Interviewer: The target is shikimate kinase from a Lachnospiraceae bacterium: MSLILEGFMGCGKSAIGRRLADRLGLAFIDTDAEIERKQRCSISDIFRESGEEAFRQMETSQLYSLELEGSEAVISLGGGTPMRDANMRVLKRLGKIIYLKASPGILLGRLEEEKDGRPMLAGYELKKRVESLLEEREGRYLEIADSVVELEGADIDTECLKVIGAYEELK

The starting design is a 68-residue minibinder: MLERLERRARRVRRRLRDLARQIDRVARSKPGAEANAEMDRLGDQYSVAMTRLRELRRRIRRLRRAMA

Predicted starting complex, target first:
């Protein structure tokens, strides 16, 4: 049974997941990074060259491959991965799902800190975009989650311990 | 007999591996209605086979425990 982390971009899924994997003695898998590694290009390049639907099909294929391999891991999902019904069914077979829930304020703070080398949109436009997309997605995050961990912006070790506590309750 | 169940599980796993390869090939192909329909068809076949594999594995575990 794998430990699966879902949540909005900027919630810290990969950072928390990497620390969890170290503490649990499990492999760590970031599904977005795995797709980029296999394709030898960025997700942005995939969208540009093949379209979003191609990327979503690659996400689904990746989940089937992970299930077939059967290795126990900590898995960090892309923020859109839970939105497809086929993915939901595979994820429920694959492991226990923890939703890392963060307030829009925490998400905005982390997204603004994760500079990509360019000034981003004005804070108001980013805030509206984050709130709108989270509103679209949170229903599915909640629907499939086995547990919800509310992130409070604490250091990564403190938040990791909360996730471990939630995971122990699910076992 | 435990050996017969184990052989069946291996056959189902081989089919799953083949289905996963086909799914990967379609996922890398040109997107469109035909590709989406094929993904759904293969995904359904994969899910049926995986359910059977999990059932076989449960039976094998129970039999091994009863023999211990």
């Amino acid at each position: 049974m794998s430990l699966i982390l879902e949540g909005f971009m900027g919630c810290g899924k990969s950072a928390i997941g990497r620390r969890l994997a170290d503490r649990l003695g499990l492999a760590f898998i970031d599904t977005d990074a795995e797709i980029e590694r296999k394709q030898r290009c960025s997700i942005s390049d995939i969208f540009r060259e093949s379209g979003e639907e191609a990327f979503r099909q690659m996400e689904t294929s990746q989940l089937y491959s992970l299930e077939l391999e059967g290795s126990e891991a900590v898995i960090s999902l892309g923020g859109g991965t839970p939105m497809r019904d086929a993915n939901m069914r595979v994820l429920k077979r694959l492991g226990k799902i923890i939703y890392l829930k963060a307030s829009p304020g925490i998400l905005l703070g982390r997204l603004e800190e994760e500079k990509d080398g360019r000034p981003m949109l004005a804070g108001y436009e980013l805030k509206k975009r984050v709130e709108s997309l989270l509103e679209e997605r949170e229903g599915r995050y909640l629907e499939i989650a086995d547990s919800v961990v509310e992130l409070e912006g604490a250091d990564i070790d403190t938040e990791c311990l909360k996730v471990i506590g939630a995971y122990e309750e699910l076992k | 007999m435990l050996e017969r169940l184990e052989r069946r599980a291996r056959r189902v796993r081989r089919r799953l591996r083949d289905l996963a390869r086909q799914i990967d090939r379609v996922a890398r192909s040109k997107p469109g209605a035909e590709a989406n329909a094929e993904m759904d068809r293969l995904g359904d076949q994969y899910s049926v086979a995986m359910t059977r594999l999990r059932e076989l594995r449960r039976r094998i575990r129970r039999l091994r425990r009863a023999m211990a």

How does it sit?

Designer: Two binder helices lie against a helical patch of the target. The first runs from target Leu68 past Tyr64 and Ser61 to Gln57. The second returns along Thr60, Tyr64 and Glu67 toward target Arg93. These structures are computed, so every effect on binding is a prediction rather than a measurement.

Interviewer: Take the binder edits Asp24Asn, Asn36Ser and Arg54Met. Asp24 grazes target Ser61, Asn36 hydrogen-bonds to target Gln57, and Arg54 bonds to target Arg93's backbone.

Designer: Predicted binding is greatly reduced, with no reliable placement. Lost hydrogen bonds may contribute, but the edits cannot be separated.

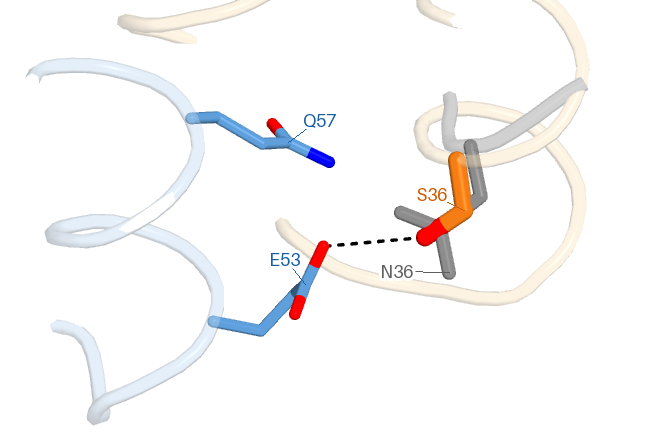
Asn36Ser near target Glu53 and Gln57, with the old side chain gray, the new one orange and target residues blue. In every panel, a dashed line is a polar contact in that particular model; the description keeps to bonds found in a majority of the models.

Interviewer: What about Ala27His, Arg28Trp, Pro31Met and Ser47Glu? On the target, Ala27 touches Gln57, Arg28 skims Lys38 and Gln39, Pro31 meets Ala54, and Ser47 hydrogen-bonds to Arg93.

Designer: Predicted binding is essentially unchanged, so the start stays. His27 meets target Met58, Trp28 stays peripheral, and Met31 loses contact. Binder Glu47 and Asp24 form salt bridges with target Arg93 and Lys38, respectively, while binder Arg54 loses its hydrogen bond and sits near the likewise positive Arg93. Gains and losses may cancel.

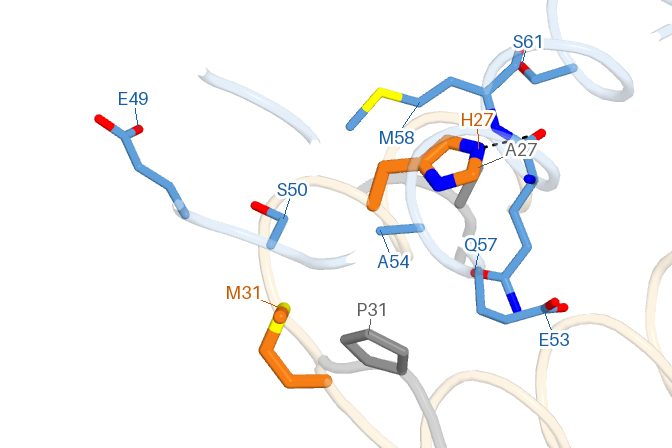
Ala27His and Pro31Met near target Ala54, Gln57 and Met58.

Interviewer: And Ala27Ile alone, where alanine rests against target Gln57?

Designer: It scores far below the start. Isoleucine adds bulk, but without a dependable pose, no contacts explain the drop.

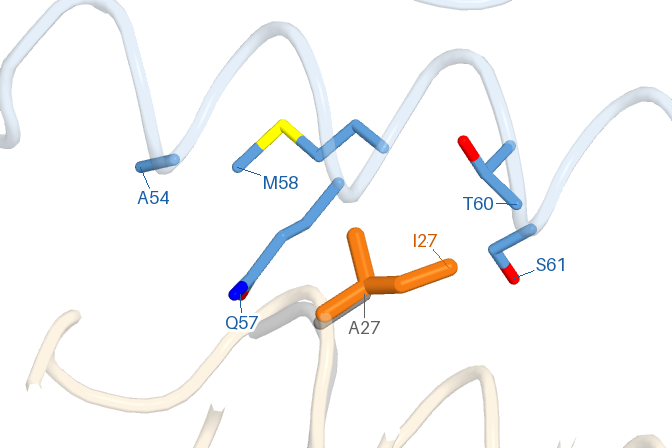
Ala27Ile overlaid on the earlier pose, near target Gln57 and Met58.

Interviewer: Consider Leu16Phe, Ala35Lys and Ser47Asn. Leu16 contacts target Leu68, Ala35 brushes target Gln57, and Ser47 bonds to target Arg93.

Designer: Together they are predicted to impair binding severely. The binder finds no convincing position, leaving the responsible edit unclear.

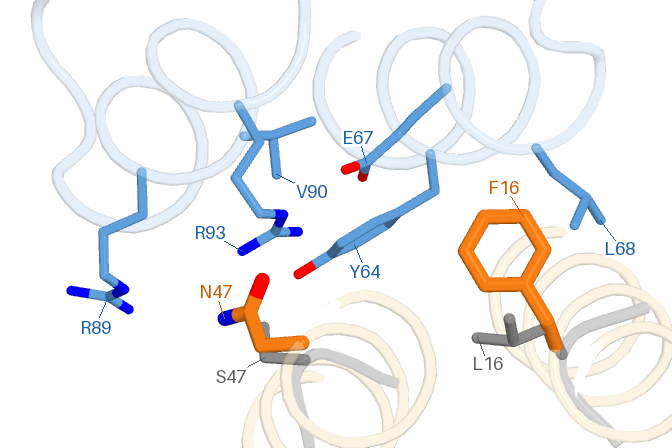
Ser47Asn and Leu16Phe overlaid on the earlier pose, near target Leu68 and Arg93.

Interviewer: How about Arg13Lys, Ala20Arg, Asn36Thr and Met39Tyr? Arg13 contacts target Leu68, which Ala20 grazes. Asn36 bonds to target Gln57, and Met39 lies against target Gln57 and Thr60.

Designer: This design scores far below the start, and its placement is uncertain. A charge at position 20 might suit the nearby leucine poorly, though nothing isolates that edit.

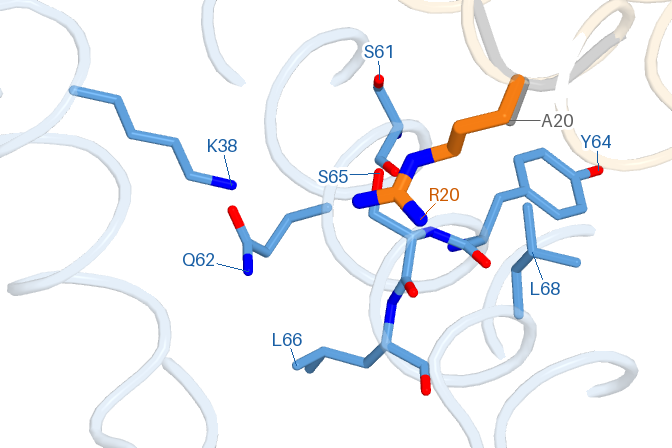
Ala20Arg overlaid on the earlier pose, near target Tyr64, Ser65 and Leu68.

Interviewer: Take Ala20Trp, Ile23Val and Met39Asn. On the target, Ala20 skims Leu68, Ile23 meets Ser61 and Tyr64, and Met39 covers Gln57 and Thr60.

Designer: Predicted binding is sharply reduced, with no trustworthy pose. Enlarging one side chain while shortening two others could spoil the fit.

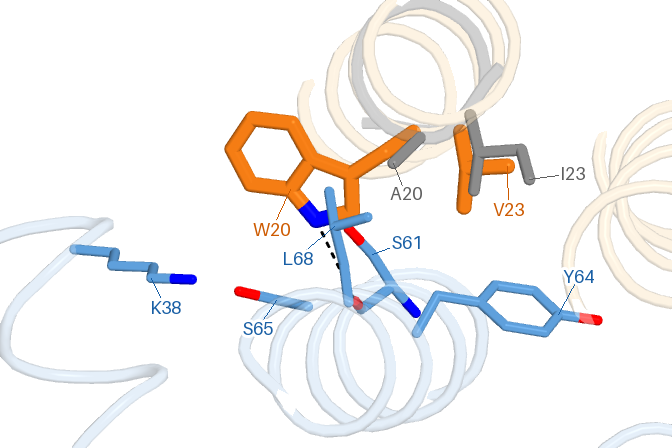
Ala20Trp and Ile23Val near target Ser61, Tyr64 and Leu68.

Interviewer: What does Ser47Asn do alone, replacing the serine bonded to target Arg93?

Designer: Predicted binding is greatly improved, making this the best design so far. Asn47 keeps that hydrogen bond, and its longer amide may offer better geometry, although the contacts hardly explain so large a gain. The earlier loss with Ser47Asn therefore probably involves Leu16Phe or Ala35Lys.

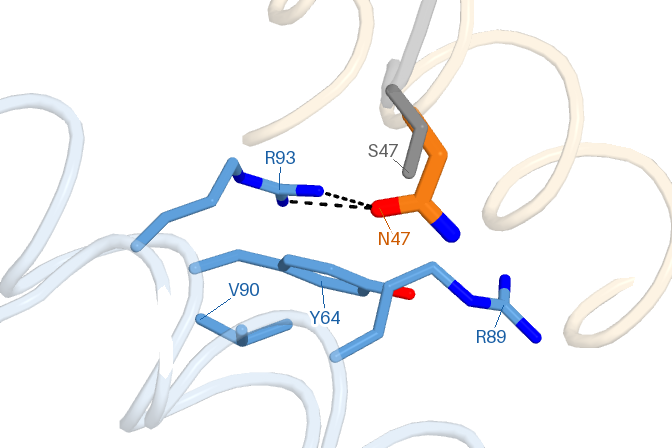
Ser47Asn near target Tyr64, Arg89 and Arg93.

Interviewer: Keeping Asn47, add Leu16Gly, Ala27Ile and Pro31Gln. The old residues touch target Leu68, Gln57 and now Ser50, respectively.

Designer: That scores below the best design so far. Ile27 reaches target Gln57 and Met58, but Gly16 and Gln31 make only faint contact. Binder Asp24 replaces Ile23 at target Ser61, and binder Tyr46 and Met50 reach target Leu68. The lost packing may outweigh these gains.

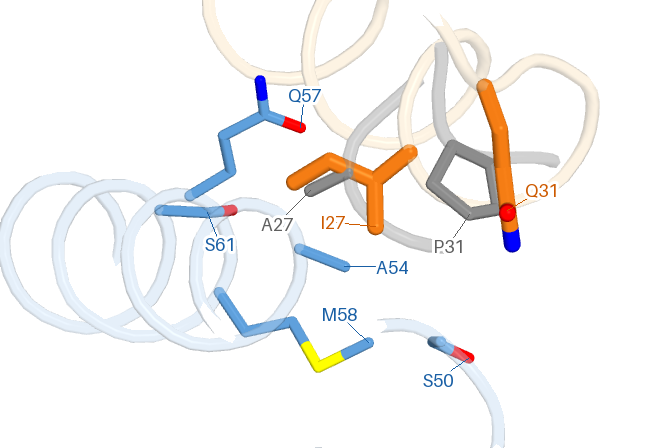
Ala27Ile and Pro31Gln near target Ser50, Gln57 and Met58.

Interviewer: And Arg17Ala, Met39Phe and Thr51Asp? Arg17 leans on target Leu68, Met39 on target Gln57, and Thr51 has no lasting partner.

Designer: Predicted binding is improved, and all three carry forward. Phe39 covers target Gln57 and Thr60, while Asp51 forms a salt bridge with target Arg89. Ala17 scarcely reaches target Leu68, but binder Tyr46 now rests there. Both the ring's broad surface and the charge pairing plausibly help.

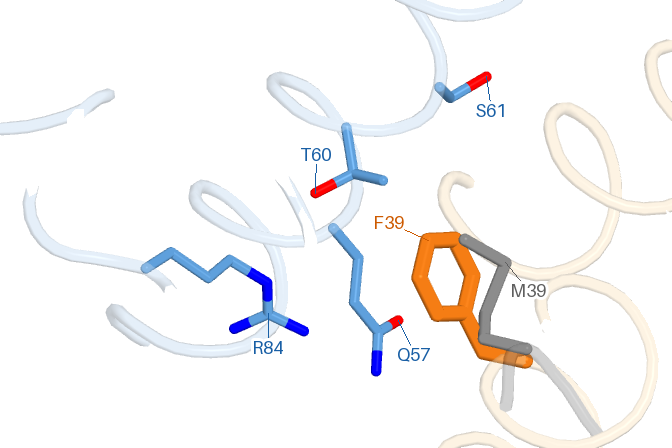
Met39Phe near target Gln57 and Thr60.

Interviewer: Consider Asp24Asn, Glu38Arg and Ala49Val. Asp24 brushes target Ser61, and the others make no consistent contact.

Designer: They are predicted to impair binding. The contacts stay the same and do not explain why.

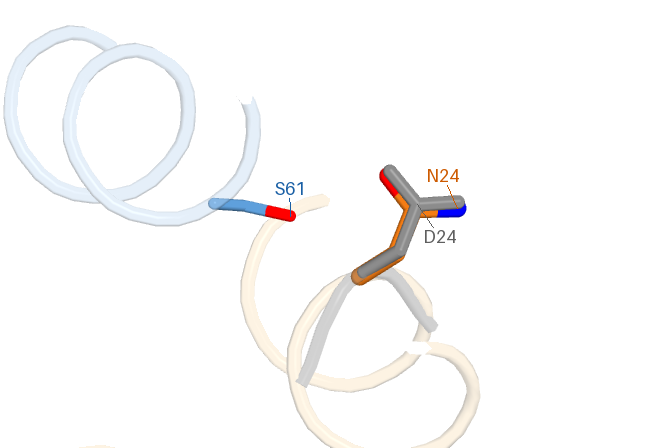
Asp24Asn beside target Ser61.

Interviewer: What of Ile23Met, Arg28Lys, Phe39Met and Tyr46Trp? On the target, Ile23 meets Ser61 and Tyr64, Arg28 skims Lys38, Gln39 and Met58, and Phe39 covers Gln57 and Thr60. Binder Tyr46 lies against target Tyr64 and Leu68, hydrogen-bonding to Glu67 and Tyr64's backbone.

Designer: The design scores far below the best so far. Met23 loses target Ser61, Met39 loses target Thr60, and Lys28 only grazes target Gln39. Trp46 keeps the packing and the Glu67 bond but loses the backbone bond, which may need tyrosine's hydroxyl.

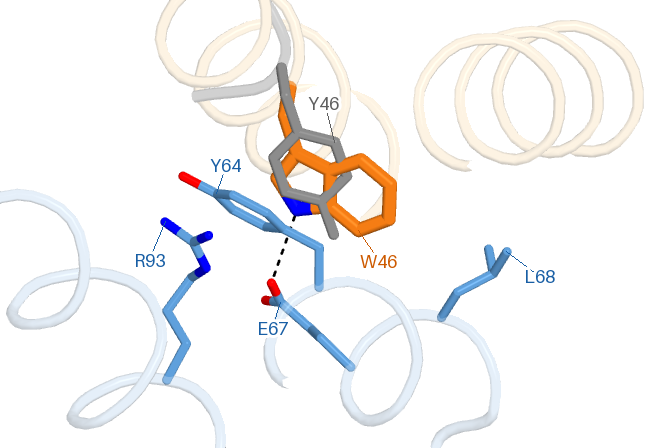
Tyr46Trp near target Tyr64, Glu67 and Leu68.

Interviewer: Take Asp24Gln, Asn36Leu and Tyr46Asp. Asp24 grazes target Ser61, Asn36 bonds to target Gln57, and Tyr46 engages target Tyr64, Glu67 and Leu68.

Designer: Predicted binding is greatly reduced. The modeled binder relocates, with Gln24 near target Met120, Leu36 against target Leu133 and Arg137, and Asp46 paired with target Arg118. Removing hydrogen bonds and an aromatic ring probably undermines the original site.

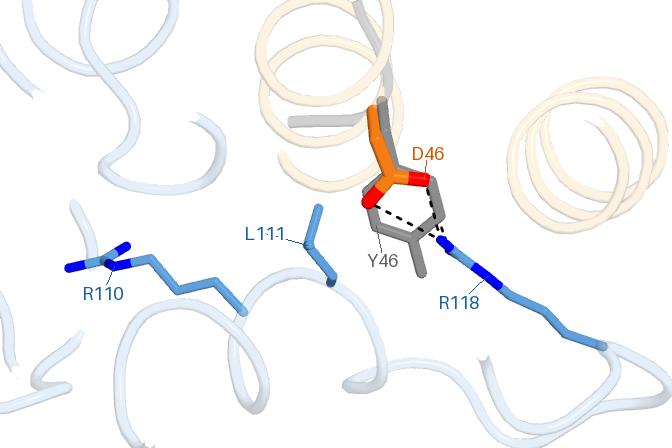
Tyr46Asp near target Leu111 and Arg118, with the old binder overlaid on the variant's pose.

Interviewer: How do Leu16Glu, Ala17Leu, Pro31Gly and Tyr46Phe fare? Leu16 and, faintly, Ala17 touch target Leu68. Pro31 meets target Ser50, and Tyr46 bonds to target Tyr64 and Glu67.

Designer: They score far below the best design so far. The pose changes, putting Glu16 beside the similarly negative target Glu114 and Phe46 on target Leu111, while Leu17 and Gly31 make little or no contact. Losing the tyrosine hydroxyl is one possible cause.

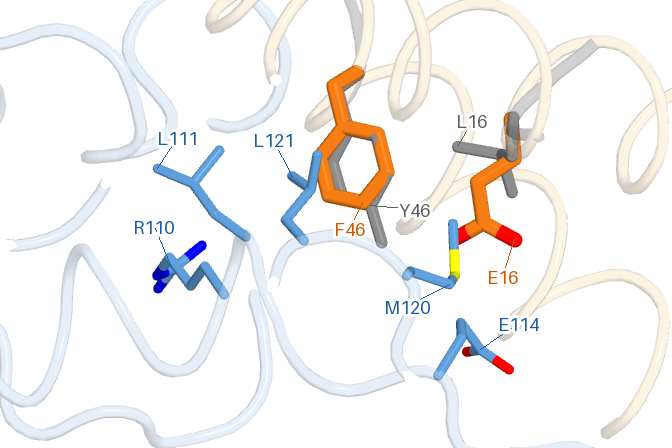
Tyr46Phe and Leu16Glu near target Leu111 and Glu114, with the old binder overlaid on the variant's pose.

Interviewer: And Ala17Glu, Asn36Leu and Phe39Trp? Ala17 skims target Leu68, Asn36 bonds to target Gln57, and Phe39 covers target Gln57 and Thr60.

Designer: Predicted binding is heavily reduced, and no clear pose emerges. Leucine cannot replace the amide's hydrogen bond, and tryptophan may be too large here.

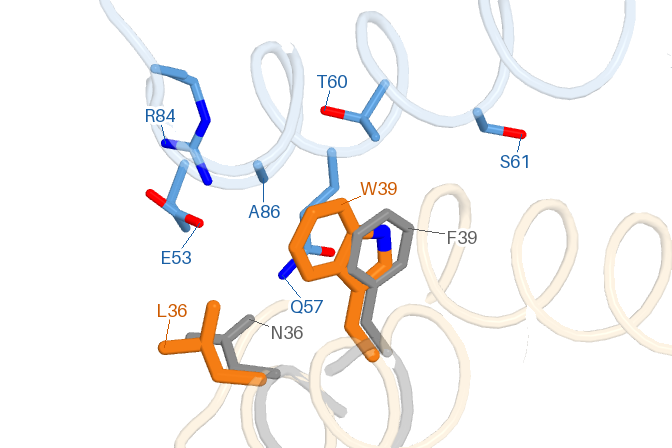
Phe39Trp and Asn36Leu near target Gln57 and Thr60.

Interviewer: Consider Phe39Thr, Tyr46Ile and Asn47Tyr. On the target, Phe39 covers Gln57 and Thr60, Tyr46 engages Tyr64, Glu67 and Leu68, and Asn47 touches Arg89 and bonds to Arg93.

Designer: These are predicted to impair binding greatly, and the placement is unresolved. Short, branched side chains probably cannot stand in for the two rings, and tyrosine may crowd position 47.

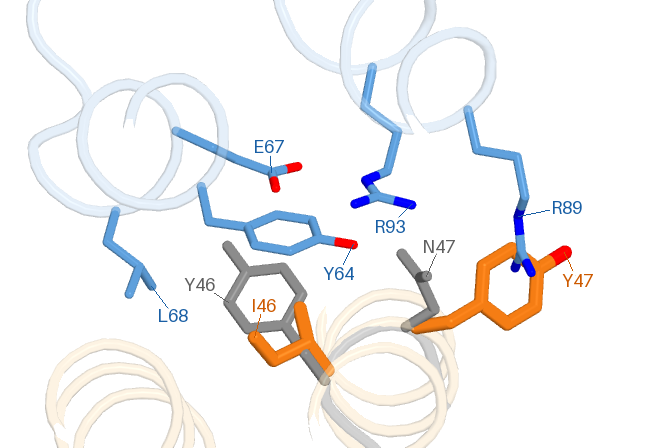
Asn47Tyr and Tyr46Ile overlaid on the earlier pose, near target Tyr64, Arg89 and Arg93.

Interviewer: What about Asn36Arg, Asn47Asp and Asp51Glu? Their current bonding partners are target Gln57, Arg93 and Arg89, respectively.

Designer: That design scores below the best so far. Salt bridges join Arg36 to target Glu53, Asp47 to target Arg89 and Arg93, and Glu51 to Arg93. However, Arg36 gives up the Gln57 bond and approaches positive target Arg84, and binder Tyr46 leaves target Leu68. Extra charge pairs apparently do not compensate.

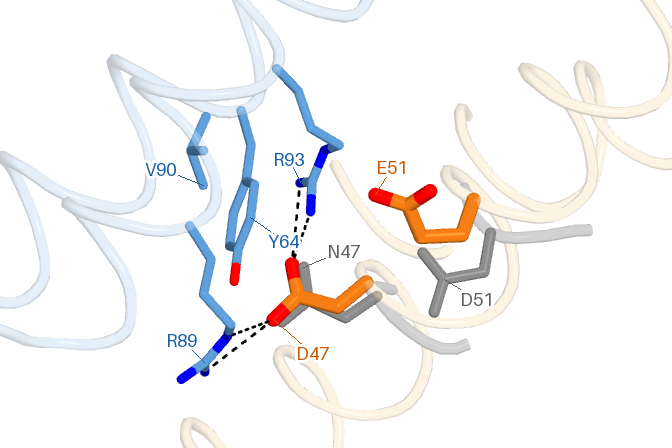
Asn47Asp and Asp51Glu near target Arg89 and Arg93.

Interviewer: Take Asp24Asn, Ala27Ile, Arg28Ala and Asn47Ser. On the target, Asp24 brushes Ser61, Ala27 meets Gln57 and Met58, Arg28 skims Lys38, Gln39 and Met58, and Asn47 engages Arg89 and Arg93.

Designer: Predicted binding is much reduced. Asn24 bonds to target Ser61 and Ile27 keeps alanine's partners, but Ala28 loses contact and Ser47 hardly reaches either arginine. Reversing Ser47Asn is the likeliest cause, given its effect alone.

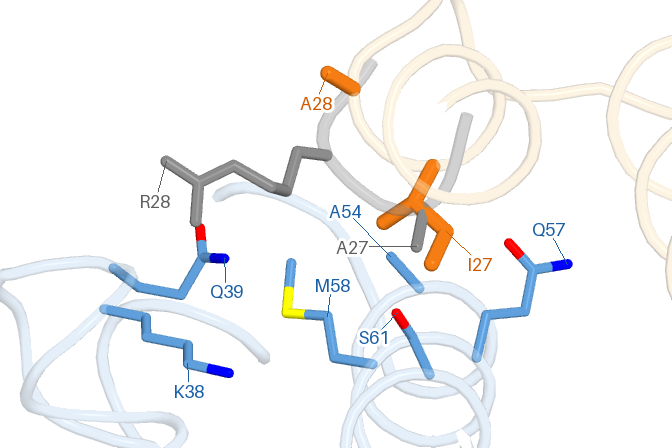
Ala27Ile and Arg28Ala near target Lys38, Gln57 and Met58.

Interviewer: And Leu16Gly, Ala20Leu, Ala27Ile and Arg54Gln? Leu16 rests on target Leu68, which Ala20 grazes. Ala27 meets target Gln57 and Met58, and Arg54 lies against target Arg93.

Designer: Predicted binding is improved, and all four are kept. Leu20 spans target Ser61, Tyr64, Ser65 and Leu68, while Gly16 nearly loses contact. Ile27 and Gln54 keep their positions' partners. Binder Asp24 takes over target Ser61 from Ile23, and binder Asp51 gains a salt bridge to target Arg93. Leucine filling a gap and less positive charge beside Arg93 may both help, though neither is isolated.

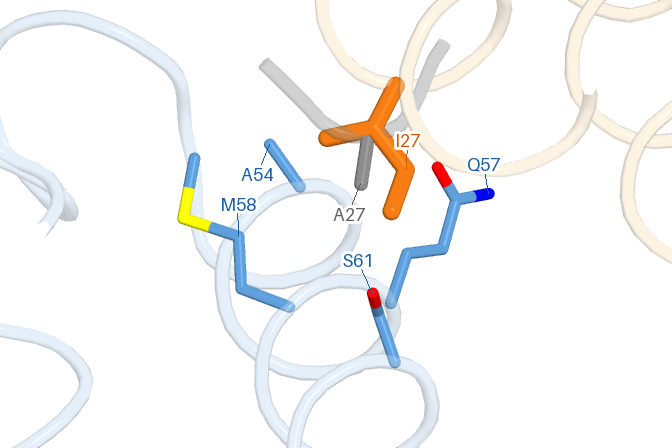
Ala27Ile near target Gln57, Met58 and Ser61.

Interviewer: Which design is best overall?

Designer: That one, which scores far above the start and has a confidently predicted interface. It carries Leu16Gly, Arg17Ala, Ala20Leu, Ala27Ile, Met39Phe, Ser47Asn, Thr51Asp and Arg54Gln: MLERLERRARRVRRRGADLLRQIDRVIRSKPGAEANAEFDRLGDQYNVAMDRLQELRRRIRRLRRAMA

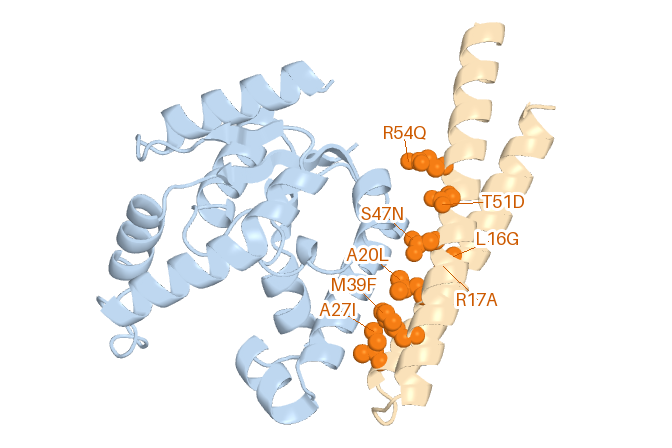
The final complex, with the target pale blue, the binder pale orange and side chains differing from the start as orange spheres.

Interviewer: What does this target want from a binder?

Designer: The predictions favor nonpolar packing edged with hydrogen bonds. On the binder's first helix, aliphatic Leu20 and Ile23 cover target Tyr64, with Arg13 bonding to target Leu68's backbone and Asp24 to target Ser61. On the second, they favor an amide at 36 for target Gln57, phenylalanine at 39 over target Gln57 and Thr60, and tyrosine at 46 for both ring and hydroxyl. Facing target Arg89 and Arg93, they favor Asn47, the only gain shown by a lone edit, alongside acidic Asp51 and neutral Gln54.

They disfavor designs that replace Asn36, Phe39, Tyr46 or Asn47, although those losses all come from combined edits. Ile27 depends on context and is best avoided as a lone edit, and extra salt bridges appear a poor trade for established hydrogen bonds and packing.